# Variants of a Nanobody Against the Roadblock/LAMTOR2 Domain-Containing Protein

The surface covered here is a mostly nonpolar patch on the roadblock/LAMTOR2 domain-containing protein, where strand edges, a serine-rich loop and the faces of two helices meet. LAMTOR2 is a subunit of the Ragulator complex, which helps recruit mTORC1 to lysosomes. The binder is a nanobody, a single antibody domain that reaches its target mainly through three loops, CDR1, CDR2 and CDR3.

Target sequence: MADLNSSCAELVGNVNDALGAAVVDLSSGLLLAAHHTVPYFTQSYLDAVAAAAVDMFRGKTITTVEQLLANQRGTAVQNSIKEVQMSTEHTYHFMSVIPGKENCLLVLITGRKANLGMGWSSLRTALPNVASMCP

Starting nanobody sequence: QVQLVESGGGLVQAGGSLRLSCAASGFTDNLYDGAWYRQAPGKEREWVAAINPIGSLTRYADSVKGRFTISRDNAKNTVYLQMNSLKPEDTAVYYCNVAKISSSGFLNSYWGQGTQVTVSA

Predicted starting complex, target first:
Amino acid sequence: MADLNSSCAELVGNVNDALGAAVVDLSSGLLLAAHHTVPYFTQSYLDAVAAAAVDMFRGKTITTVEQLLANQRGTAVQNSIKEVQMSTEHTYHFMSVIPGKENCLLVLITGRKANLGMGWSSLRTALPNVASMCP
Amino acid sequence: QVQLVESGGGLVQAGGSLRLSCAASGFTDNLYDGAWYRQAPGKEREWVAAINPIGSLTRYADSVKGRFTISRDNAKNTVYLQMNSLKPEDTAVYYCNVAKISSSGFLNSYWGQGTQVTVSA
Repeated sequence: MADLNSSCAELVGNVNDALGAAVVDLSSGLLLAAHHTVPYFTQSYLDAVAAAAVDMFRGKTITTVEQLLANQRGTAVQNSIKEVQMSTEHTYHFMSVIPGKENCLLVLITGRKANLGMGWSSLRTALPNVASMCP
Repeated sequence: QVQLVESGGGLVQAGGSLRLSCAASGFTDNLYDGAWYRQAPGKEREWVAAINPIGSLTRYADSVKGRFTISRDNAKNTVYLQMNSLKPEDTAVYYCNVAKISSSGFLNSYWGQGTQVTVSA
């Protein structure tokens, strides 16, 4: 059965040291799907990760830069951030906008033992299936 | 068993106000996201507003910003949508949505049956 929750679970299962995955609607900040294997990935925690992602991809700071670029180039520049890699002291975060679904974001969170290349490869391999199920 | 029951819809003149309520039952705690969606005849369901579990973060669709306010009363397990300055284009069935991370680590989504809002010119 293919659904967004199952896609998140499959991604988590395919990556060594994976902690969780989620699909975020960038327009609403809502989680559309999630799976995690650790107790501290509470509702509040995942909501905060989603809010941070919305700020990074669609927030005022990036839209200000996009507006300046649009003015200088004479063309529209919006929704230009497509991927973000973030490393914290204890985790890696892999974030990619879903191709063809500009308001859907796939997030993979791993511990620091994960291989960065395998994390990205696995996330990118999941994108076509996730894209087919995003609004 | 989880149930969401919307109420507060009805017929109202443009410029008027309505307050929608979504009573949630069957949850063991208040740790869920709340949201409102709407669907006009012949259109796809669209997101309207969202609120986090403690009510500290709210978000709105551009078409309703400044006119609608989402809130919640966790003592009553109820999510509200205050709709002011209503326009005919706000006419739709409004659906309550709750999304909660389960003990197995999956996001479960629950929907109410909807309440009709009709805004006459």

Residues are numbered sequentially along each chain. Every structure and every outcome below is a structure prediction model's opinion of the interface, not a measurement at the bench.

On the target, the patch includes Asn5 and Ala9 on one helix, Gln43 to Val54 on and around another, the Ser27 to Leu31 loop, and the strand residues Leu32 to His36. In the starting nanobody, CDR3 does much of the work. Its Leu107 sits against target Leu31 to Ala34 and pairs backbone to backbone with Ala34, Phe106 lies on Asn5, Ala9 and His35, and Gly105 pairs with His36. Ile101 covers Gln43 and Leu46. From CDR2, Ala50 touches Leu30 and Arg59 reaches Ser28 and Val54. In CDR1, Asp33 hydrogen-bonds to Gln43 but lies near the like-charged Asp47. This design is the first baseline.

## 1. Leu31 to Asp, Phe106 to Tyr

With Leu31 to Asp in CDR1 and Phe106 to Tyr in CDR3, predicted binding is essentially unchanged, and the baseline stays as it was. Leu31 only grazes target Gln43, whereas Asp31 rests against it. Tyr106 keeps the contacts of Phe106 with Asn5, Ala9 and His35, while the backbone hydrogen bond from Ala99 to Gln43 disappears. The likely reason for so little change at 106 is that tyrosine retains the aromatic ring.

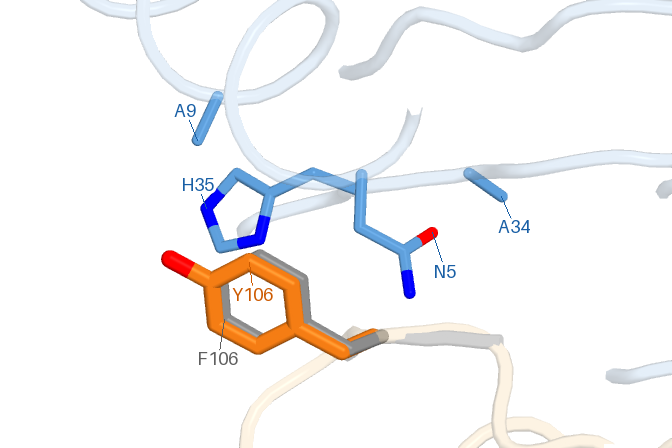
Close-up of Phe106 to Tyr (old side chain gray, new one orange) beside target residues Asn5, Ala9, Ala34 and His35 (blue). The close-ups each come from a single predicted structure, whose polar contacts are dashed; the text counts only contacts that most of the models share.

## 2. Ala50 to Pro, Leu57 to Ile, Ile101 to Leu

Ala50 to Pro and Leu57 to Ile in CDR2, together with Ile101 to Leu in CDR3, give a predicted gain, and all three changes pass into the new baseline. Pro50 still rests on target Leu30, and residue 57 has no lasting contact in either form. Leu101 keeps Gln43 and Leu46, including the backbone hydrogen bond to Gln43, and adds His36. The framework residue Trp47 also gains a hydrogen bond to Ser27. The wider reach of Leu101 may contribute, but the three changes are not separated.

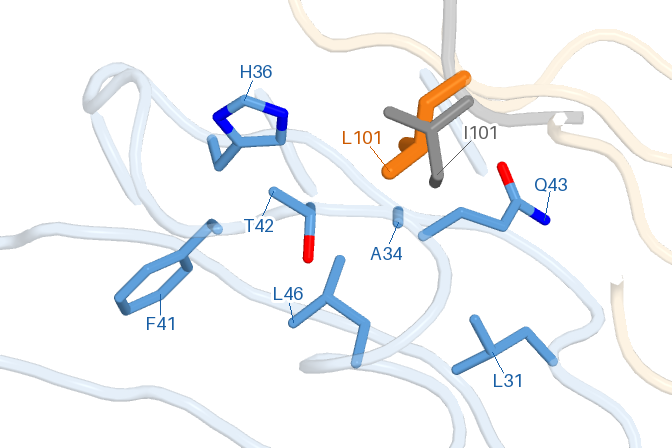
Close-up of Ile101 to Leu beside target residues Leu31, Ala34, His36, Phe41, Thr42, Gln43 and Leu46.

## 3. Ala99 to Leu, Phe106 to Tyr

Ala99 to Leu and Phe106 to Tyr, both in CDR3, bring a large predicted loss, so the baseline is kept. There, Ala99 offers a backbone hydrogen bond to target Gln43 and Phe106 covers Asn5, Ala9 and His35. In the variant, the model cannot settle on a placement for either residue. Since Phe106 to Tyr is tolerated in variant 1, suspicion falls on the bulkier leucine at 99, though that earlier test used a different baseline.

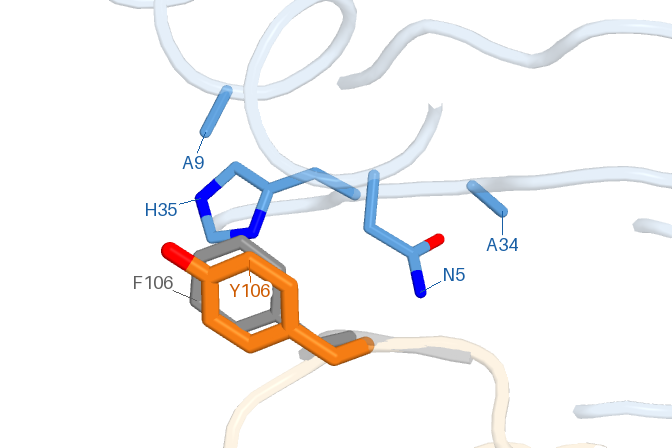
Close-up of Phe106 to Tyr beside target residues Asn5, Ala9, Ala34 and His35.

## 4. Leu31 to Val, Pro53 to Leu, Leu101 to Phe

Predicted binding is reduced by the combination of Leu31 to Val in CDR1, Pro53 to Leu in CDR2 and Leu101 to Phe in CDR3; none is carried forward. Val31 grazes target Gln43 just as Leu31 does. Residue 53 moves its contact from Gln43 to Ser44. Phe101 touches more of the target than Leu101, adding Leu31 and Ala34, and Arg59 gains a hydrogen bond to the backbone of Ser27, while Leu107 loses Leu32. The contacts do not clearly explain the loss; the larger ring at 101 may disturb its neighbors.

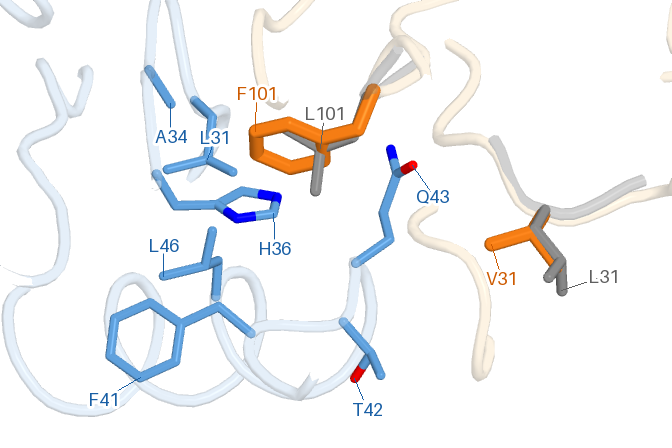
Close-up of Leu101 to Phe and Leu31 to Val beside target residues Leu31, Ala34, His36, Phe41, Thr42, Gln43 and Leu46.

## 5. Leu31 to Asp, Asp33 to Ala

Leu31 to Asp and Asp33 to Ala, two changes in CDR1, yield improved predicted binding and become part of the baseline. The old Asp33 hydrogen-bonds to target Gln43 but sits near Asp47; Ala33 only skims both. Asp31 now hydrogen-bonds to Ser44 and to the backbone of Gln43 and Ser44. Nearby, Pro53 gains Ser44 and Asp47, and Ile57 gains Ala51, although Ala99 loses its backbone hydrogen bond to Gln43. A plausible reason is that the negative charge moves from beside Asp47 to polar partners. The variant does not show how much each change contributes.

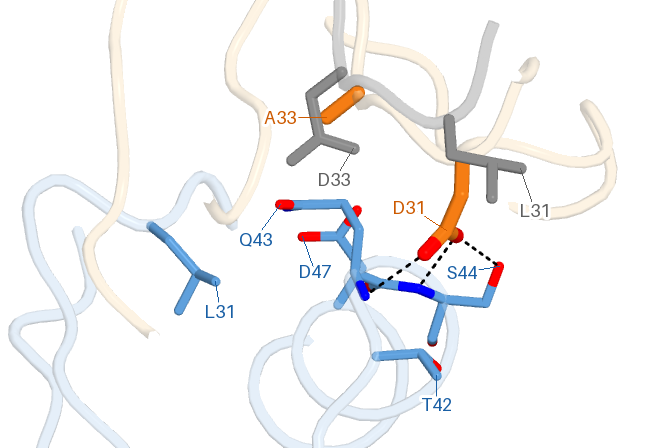
Close-up of Leu31 to Asp and Asp33 to Ala beside target residues Leu31, Thr42, Gln43, Ser44 and Asp47.

## 6. Tyr32 to Trp, Pro50 to Gly, Ile57 to Leu

For Tyr32 to Trp in CDR1 with Pro50 to Gly and Ile57 to Leu in CDR2, the model gives a strongly reduced prediction, and the baseline stands. Residue 32 grazes target Gln43 in both forms. Pro50 rests on Ser28 and Leu30, but Gly50 holds neither, and Leu57 only brushes Ala48 and Ala51. Trp47 shifts from Ser27 to Leu30, and Ala35 loses Leu30. Glycine has no side chain to fill the space at 50, which may matter here, though the changes arrive together.

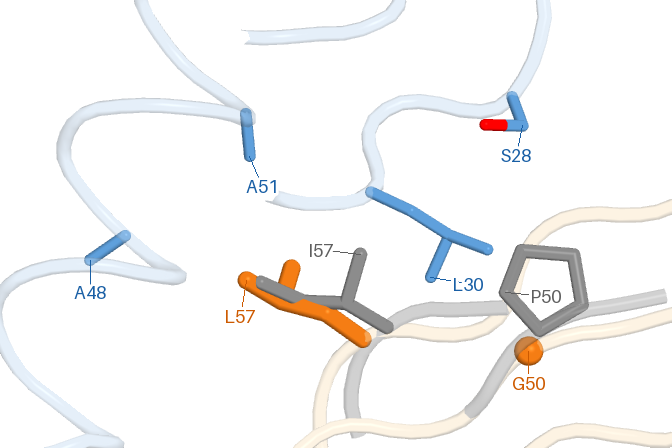
Close-up of Ile57 to Leu and Pro50 to Gly beside target residues Ser28, Leu30, Ala48 and Ala51.

## 7. Pro50 to Gln, Arg59 to Trp, Leu107 to Ser

Pro50 to Gln and Arg59 to Trp in CDR2, with Leu107 to Ser in CDR3, cause a large predicted loss and are set aside. In the baseline, Pro50 covers target Ser28 and Leu30, Arg59 lies on Ser28 and Val54, and Leu107 sits against Leu31, Ala33 and Ala34. None of the replacements has a reliable predicted position. Small, polar serine is a poor match for the nonpolar surroundings of Leu107, a likely but unisolated cause.

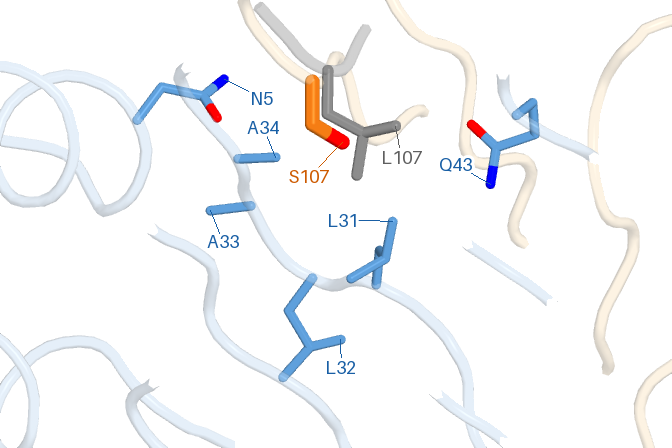
Close-up of Leu107 to Ser beside target residues Asn5, Leu31, Leu32, Ala33, Ala34 and Gln43.

## 8. Pro50 to Tyr, Phe106 to Met, Leu107 to Ala

Here Pro50 to Tyr in CDR2 joins Phe106 to Met and Leu107 to Ala in CDR3, and predicted binding falls far below the baseline, which is retained. Phe106 normally covers target Asn5, Ala9 and His35, next to Leu107 on its leucine and alanine patch. The model is unsure where all three new residues go. Alanine is nonpolar but much smaller than leucine, so lost filling at 107 may play a part; the other two changes remain possible causes.

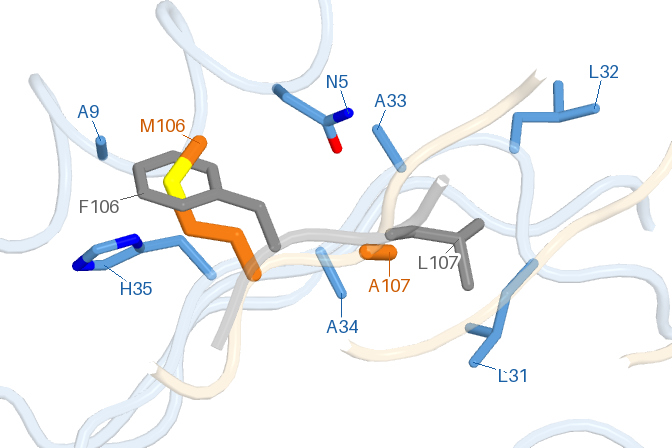
Close-up of Leu107 to Ala and Phe106 to Met beside target residues Asn5, Ala9, Leu31, Leu32, Ala33, Ala34 and His35.

## 9. Tyr32 to His, Pro53 to Glu

Tyr32 to His in CDR1 and Pro53 to Glu in CDR2 result in a large predicted loss, leaving the baseline in place. His32 grazes target Gln43 much as Tyr32 does. Pro53 touches Gln43, Ser44 and Asp47; Glu53 keeps the first two and hydrogen-bonds to the backbone of Ser44, but its negative charge lies close to that of Asp47. This repulsion is a reasonable explanation, although a role for His32 cannot be excluded.

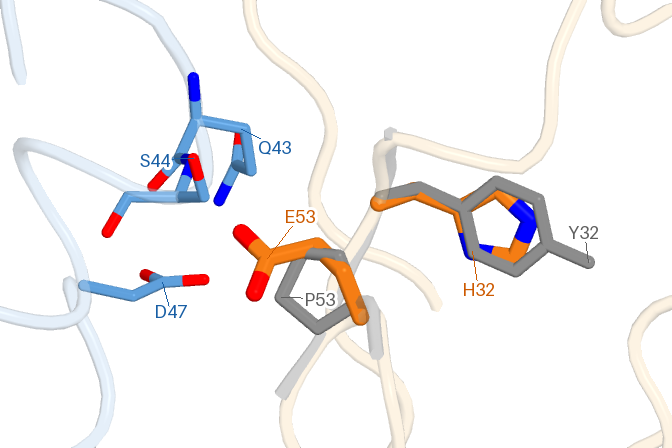
Close-up of Pro53 to Glu and Tyr32 to His beside target residues Gln43, Ser44 and Asp47.

## 10. Asp31 to Leu, Gly105 to Asn

Asp31 to Leu in CDR1 and Gly105 to Asn in CDR3 lead to strongly reduced predicted binding, and neither is adopted. Asp31 hydrogen-bonds to target Ser44 and to the backbone of Gln43 and Ser44, while Gly105 makes backbone hydrogen bonds to His35 and His36. The variant's positions for both residues are uncertain. Leucine cannot replace the side-chain hydrogen bonds of aspartate, which may account for part of the loss.

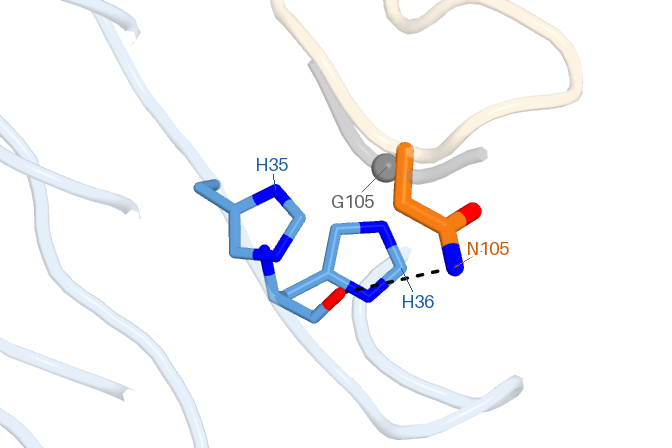
Close-up of Gly105 to Asn beside target residues His35 and His36.

## 11. Asp31 to Thr, Pro53 to His

The pair Asp31 to Thr in CDR1 and Pro53 to His in CDR2 gives a predicted loss, so the baseline does not move. Thr31 still rests on target Gln43 but lacks the hydrogen bonds Asp31 makes to Ser44 and to the Gln43 and Ser44 backbone. His53 keeps only Ser44, without Gln43 or Asp47. Arg59 gains a hydrogen bond to the Ser27 backbone, and Ala99 regains its own to Gln43. The lost polar contacts at 31 probably outweigh these additions.

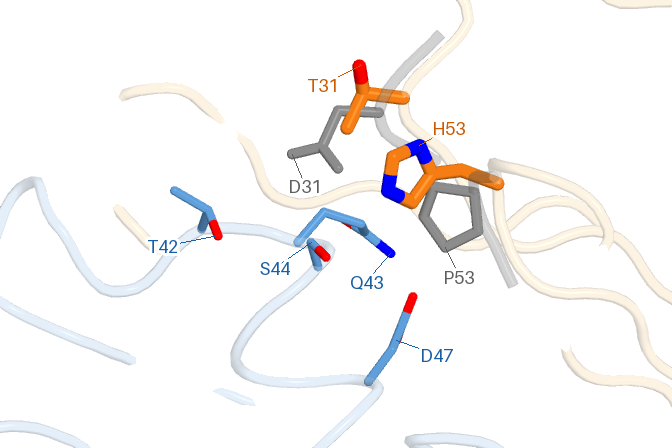
Close-up of Pro53 to His and Asp31 to Thr beside target residues Thr42, Gln43, Ser44 and Asp47.

## 12. Arg59 to Lys, Leu101 to Asp, Gly105 to Glu

With Arg59 to Lys in CDR2 and both Leu101 to Asp and Gly105 to Glu in CDR3, the predicted loss is large, and the baseline is unaltered. Leu101 lies on target His36, Thr42, Gln43 and Leu46, Gly105 pairs with His36, and Arg59 covers Ser28 and Val54. The model finds no dependable arrangement for the replacements. A charged aspartate is ill suited to the contact with Leu46, one likely factor among three changes.

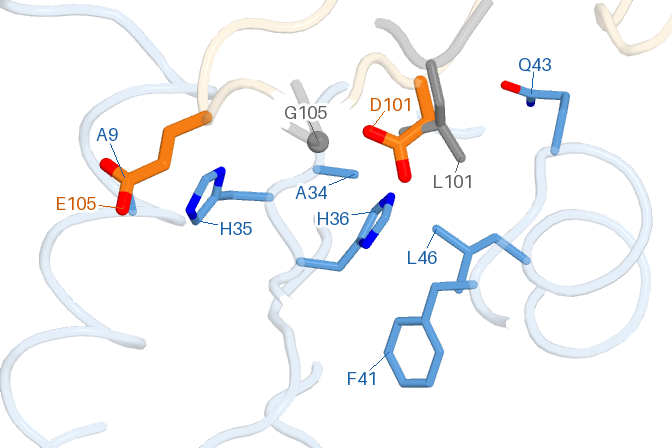
Close-up of Leu101 to Asp and Gly105 to Glu, with the variant laid onto the earlier design's pose, beside target residues Ala9, Ala34, His35, His36, Phe41, Gln43 and Leu46.

## 13. Asp31 to Arg, Lys100 to Ser, Leu107 to Ser

Asp31 to Arg in CDR1, with Lys100 to Ser and Leu107 to Ser in CDR3, produces a far weaker predicted interface, and the baseline is kept. Lys100 makes only slight contact with target Gln43, but Asp31 anchors to Gln43 and Ser44, and Leu107 to the strand around Ala34. All three lack a trustworthy placement in the variant. As in variant 7, serine at 107 gives up nonpolar bulk, while arginine at 31 reverses the charge; either could contribute.

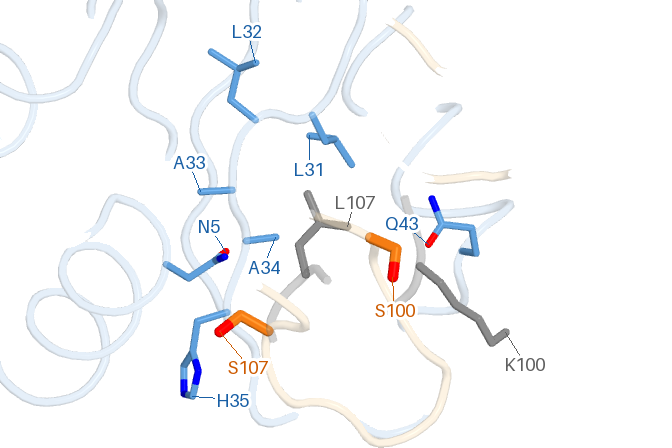
Close-up of Leu107 to Ser and Lys100 to Ser beside target residues Asn5, Leu31, Leu32, Ala33, Ala34, His35 and Gln43.

## 14. Pro50 to Ser, Gly105 to Ser

Predicted binding is level with the baseline when Pro50 to Ser in CDR2 is paired with Gly105 to Ser in CDR3; the baseline stays. Ser50 keeps target Leu30 and hydrogen-bonds to the backbone of Ser28. Ser105 preserves the backbone hydrogen bonds to His35 and His36 and also rests on His36. Against this, Ala35 loses Leu30, Trp47 its hydrogen bond to Ser27, and Ile57 its contact with Ala51. Small, polar serine seems compatible with both places.

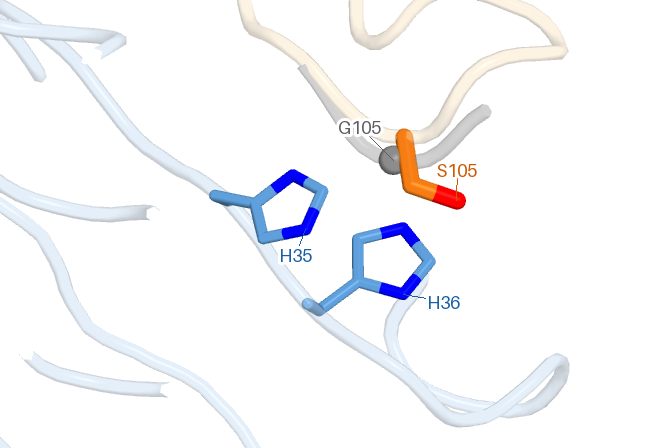
Close-up of Gly105 to Ser beside target residues His35 and His36.

## 15. Tyr32 to Trp, Gly105 to Asn

Tyr32 to Trp in CDR1 and Gly105 to Asn in CDR3 leave predicted binding about where it was, and the baseline is not replaced. Trp32 grazes target Gln43 as Tyr32 does. Asn105 retains the backbone pairing with His35 and His36, and its side chain adds a hydrogen bond to the His36 backbone, with no clear predicted benefit. The tolerance of both changes here makes Asp31 to Leu the likelier source of the loss in variant 10.

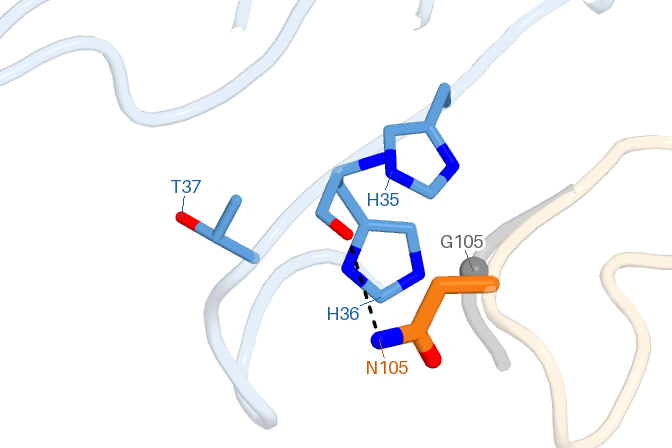
Close-up of Gly105 to Asn beside target residues His35, His36 and Thr37.

## 16. Asp31 to Ser, Leu101 to Arg, Phe106 to Leu

Asp31 to Ser in CDR1, Leu101 to Arg and Phe106 to Leu in CDR3 together bring a large predicted loss, and the baseline remains. They replace the hydrogen-bonding group near target Ser44, the nonpolar contact at Leu46 and the aromatic ring beside Ala9 and His35. The model leaves all three positions unresolved. A charged arginine probably suits the Leu46 contact poorly, but its effect is not isolated.

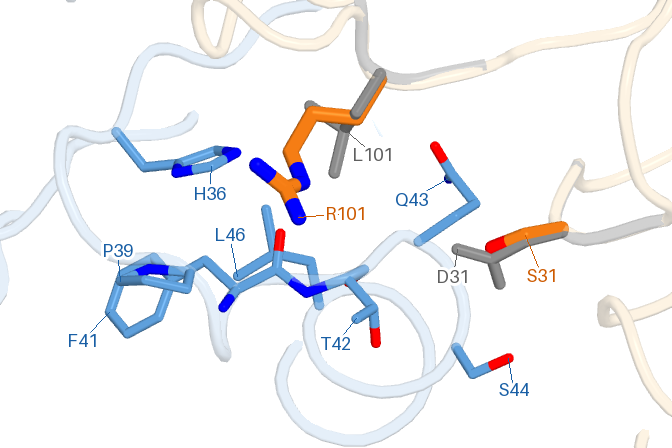
Close-up of Leu101 to Arg and Asp31 to Ser, with the variant laid onto the earlier design's pose, beside target residues His36, Pro39, Phe41, Thr42, Gln43, Ser44 and Leu46.

## 17. Tyr32 to Gly, Leu101 to Ser

Tyr32 to Gly in CDR1 and Leu101 to Ser in CDR3 sharply reduce predicted binding, and neither is kept. Tyr32 only grazes target Gln43, whereas Leu101 covers His36, Thr42, Gln43 and Leu46. Neither new residue is placed with confidence. Serine offers little nonpolar surface for Leu46, a probable contributor, though losing the tyrosine ring may matter too.

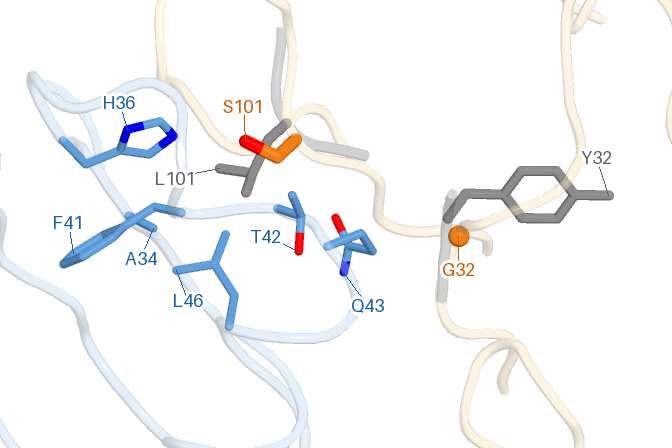
Close-up of Leu101 to Ser and Tyr32 to Gly beside target residues Ala34, His36, Phe41, Thr42, Gln43 and Leu46.

## The best design and what this target wants

The overall best is the baseline set by variant 5, carrying Asp31, Ala33, Pro50, Ile57 and Leu101. Its predicted binding is far better than that of the starting design, and the model places its interface confidently.

Best nanobody sequence: QVQLVESGGGLVQAGGSLRLSCAASGFTDNDYAGAWYRQAPGKEREWVAPINPIGSITRYADSVKGRFTISRDNAKNTVYLQMNSLKPEDTAVYYCNVAKLSSSGFLNSYWGQGTQVTVSA

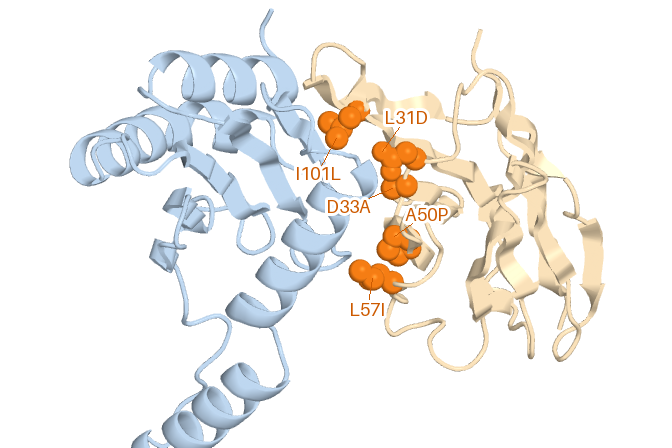
The whole complex, target pale blue and binder pale orange, with the side chains that differ from the start shown as orange spheres.

The predictions favor a nonpolar CDR3 surface framed by a few well-placed polar contacts. Position 107 appears to need leucine's bulk against target Leu31, Ala33 and Ala34: serine and alanine both accompany large losses, though always beside other changes. At 101, leucine is the best residue seen. Phenylalanine, serine and charged residues all come with losses, again in combinations. Position 106 accepts tyrosine in one setting, which favors an aromatic ring over Asn5, Ala9 and His35.

At 31, aspartate suits Gln43 and Ser44 once Asp33 is gone, and every later replacement accompanies a loss. Negative charge near target Asp47 is best avoided, as the changes at 33 and 53 both suggest. Proline at 53 is the safest choice tested. Position 50 works with proline or serine over Ser28 and Leu30, while glycine, glutamine and tyrosine appear only in strongly reduced variants. Arginine at 59 is likewise worth keeping, since tryptophan and lysine occur only in such variants, though neither is tested alone.

Some positions are more forgiving. Position 105 tolerates serine or asparagine while its backbone pairing with His35 and His36 holds, and 32 tolerates tryptophan. These are places to vary with modest expectations, while the contacts at 31, 101 and 107 are the ones to protect first.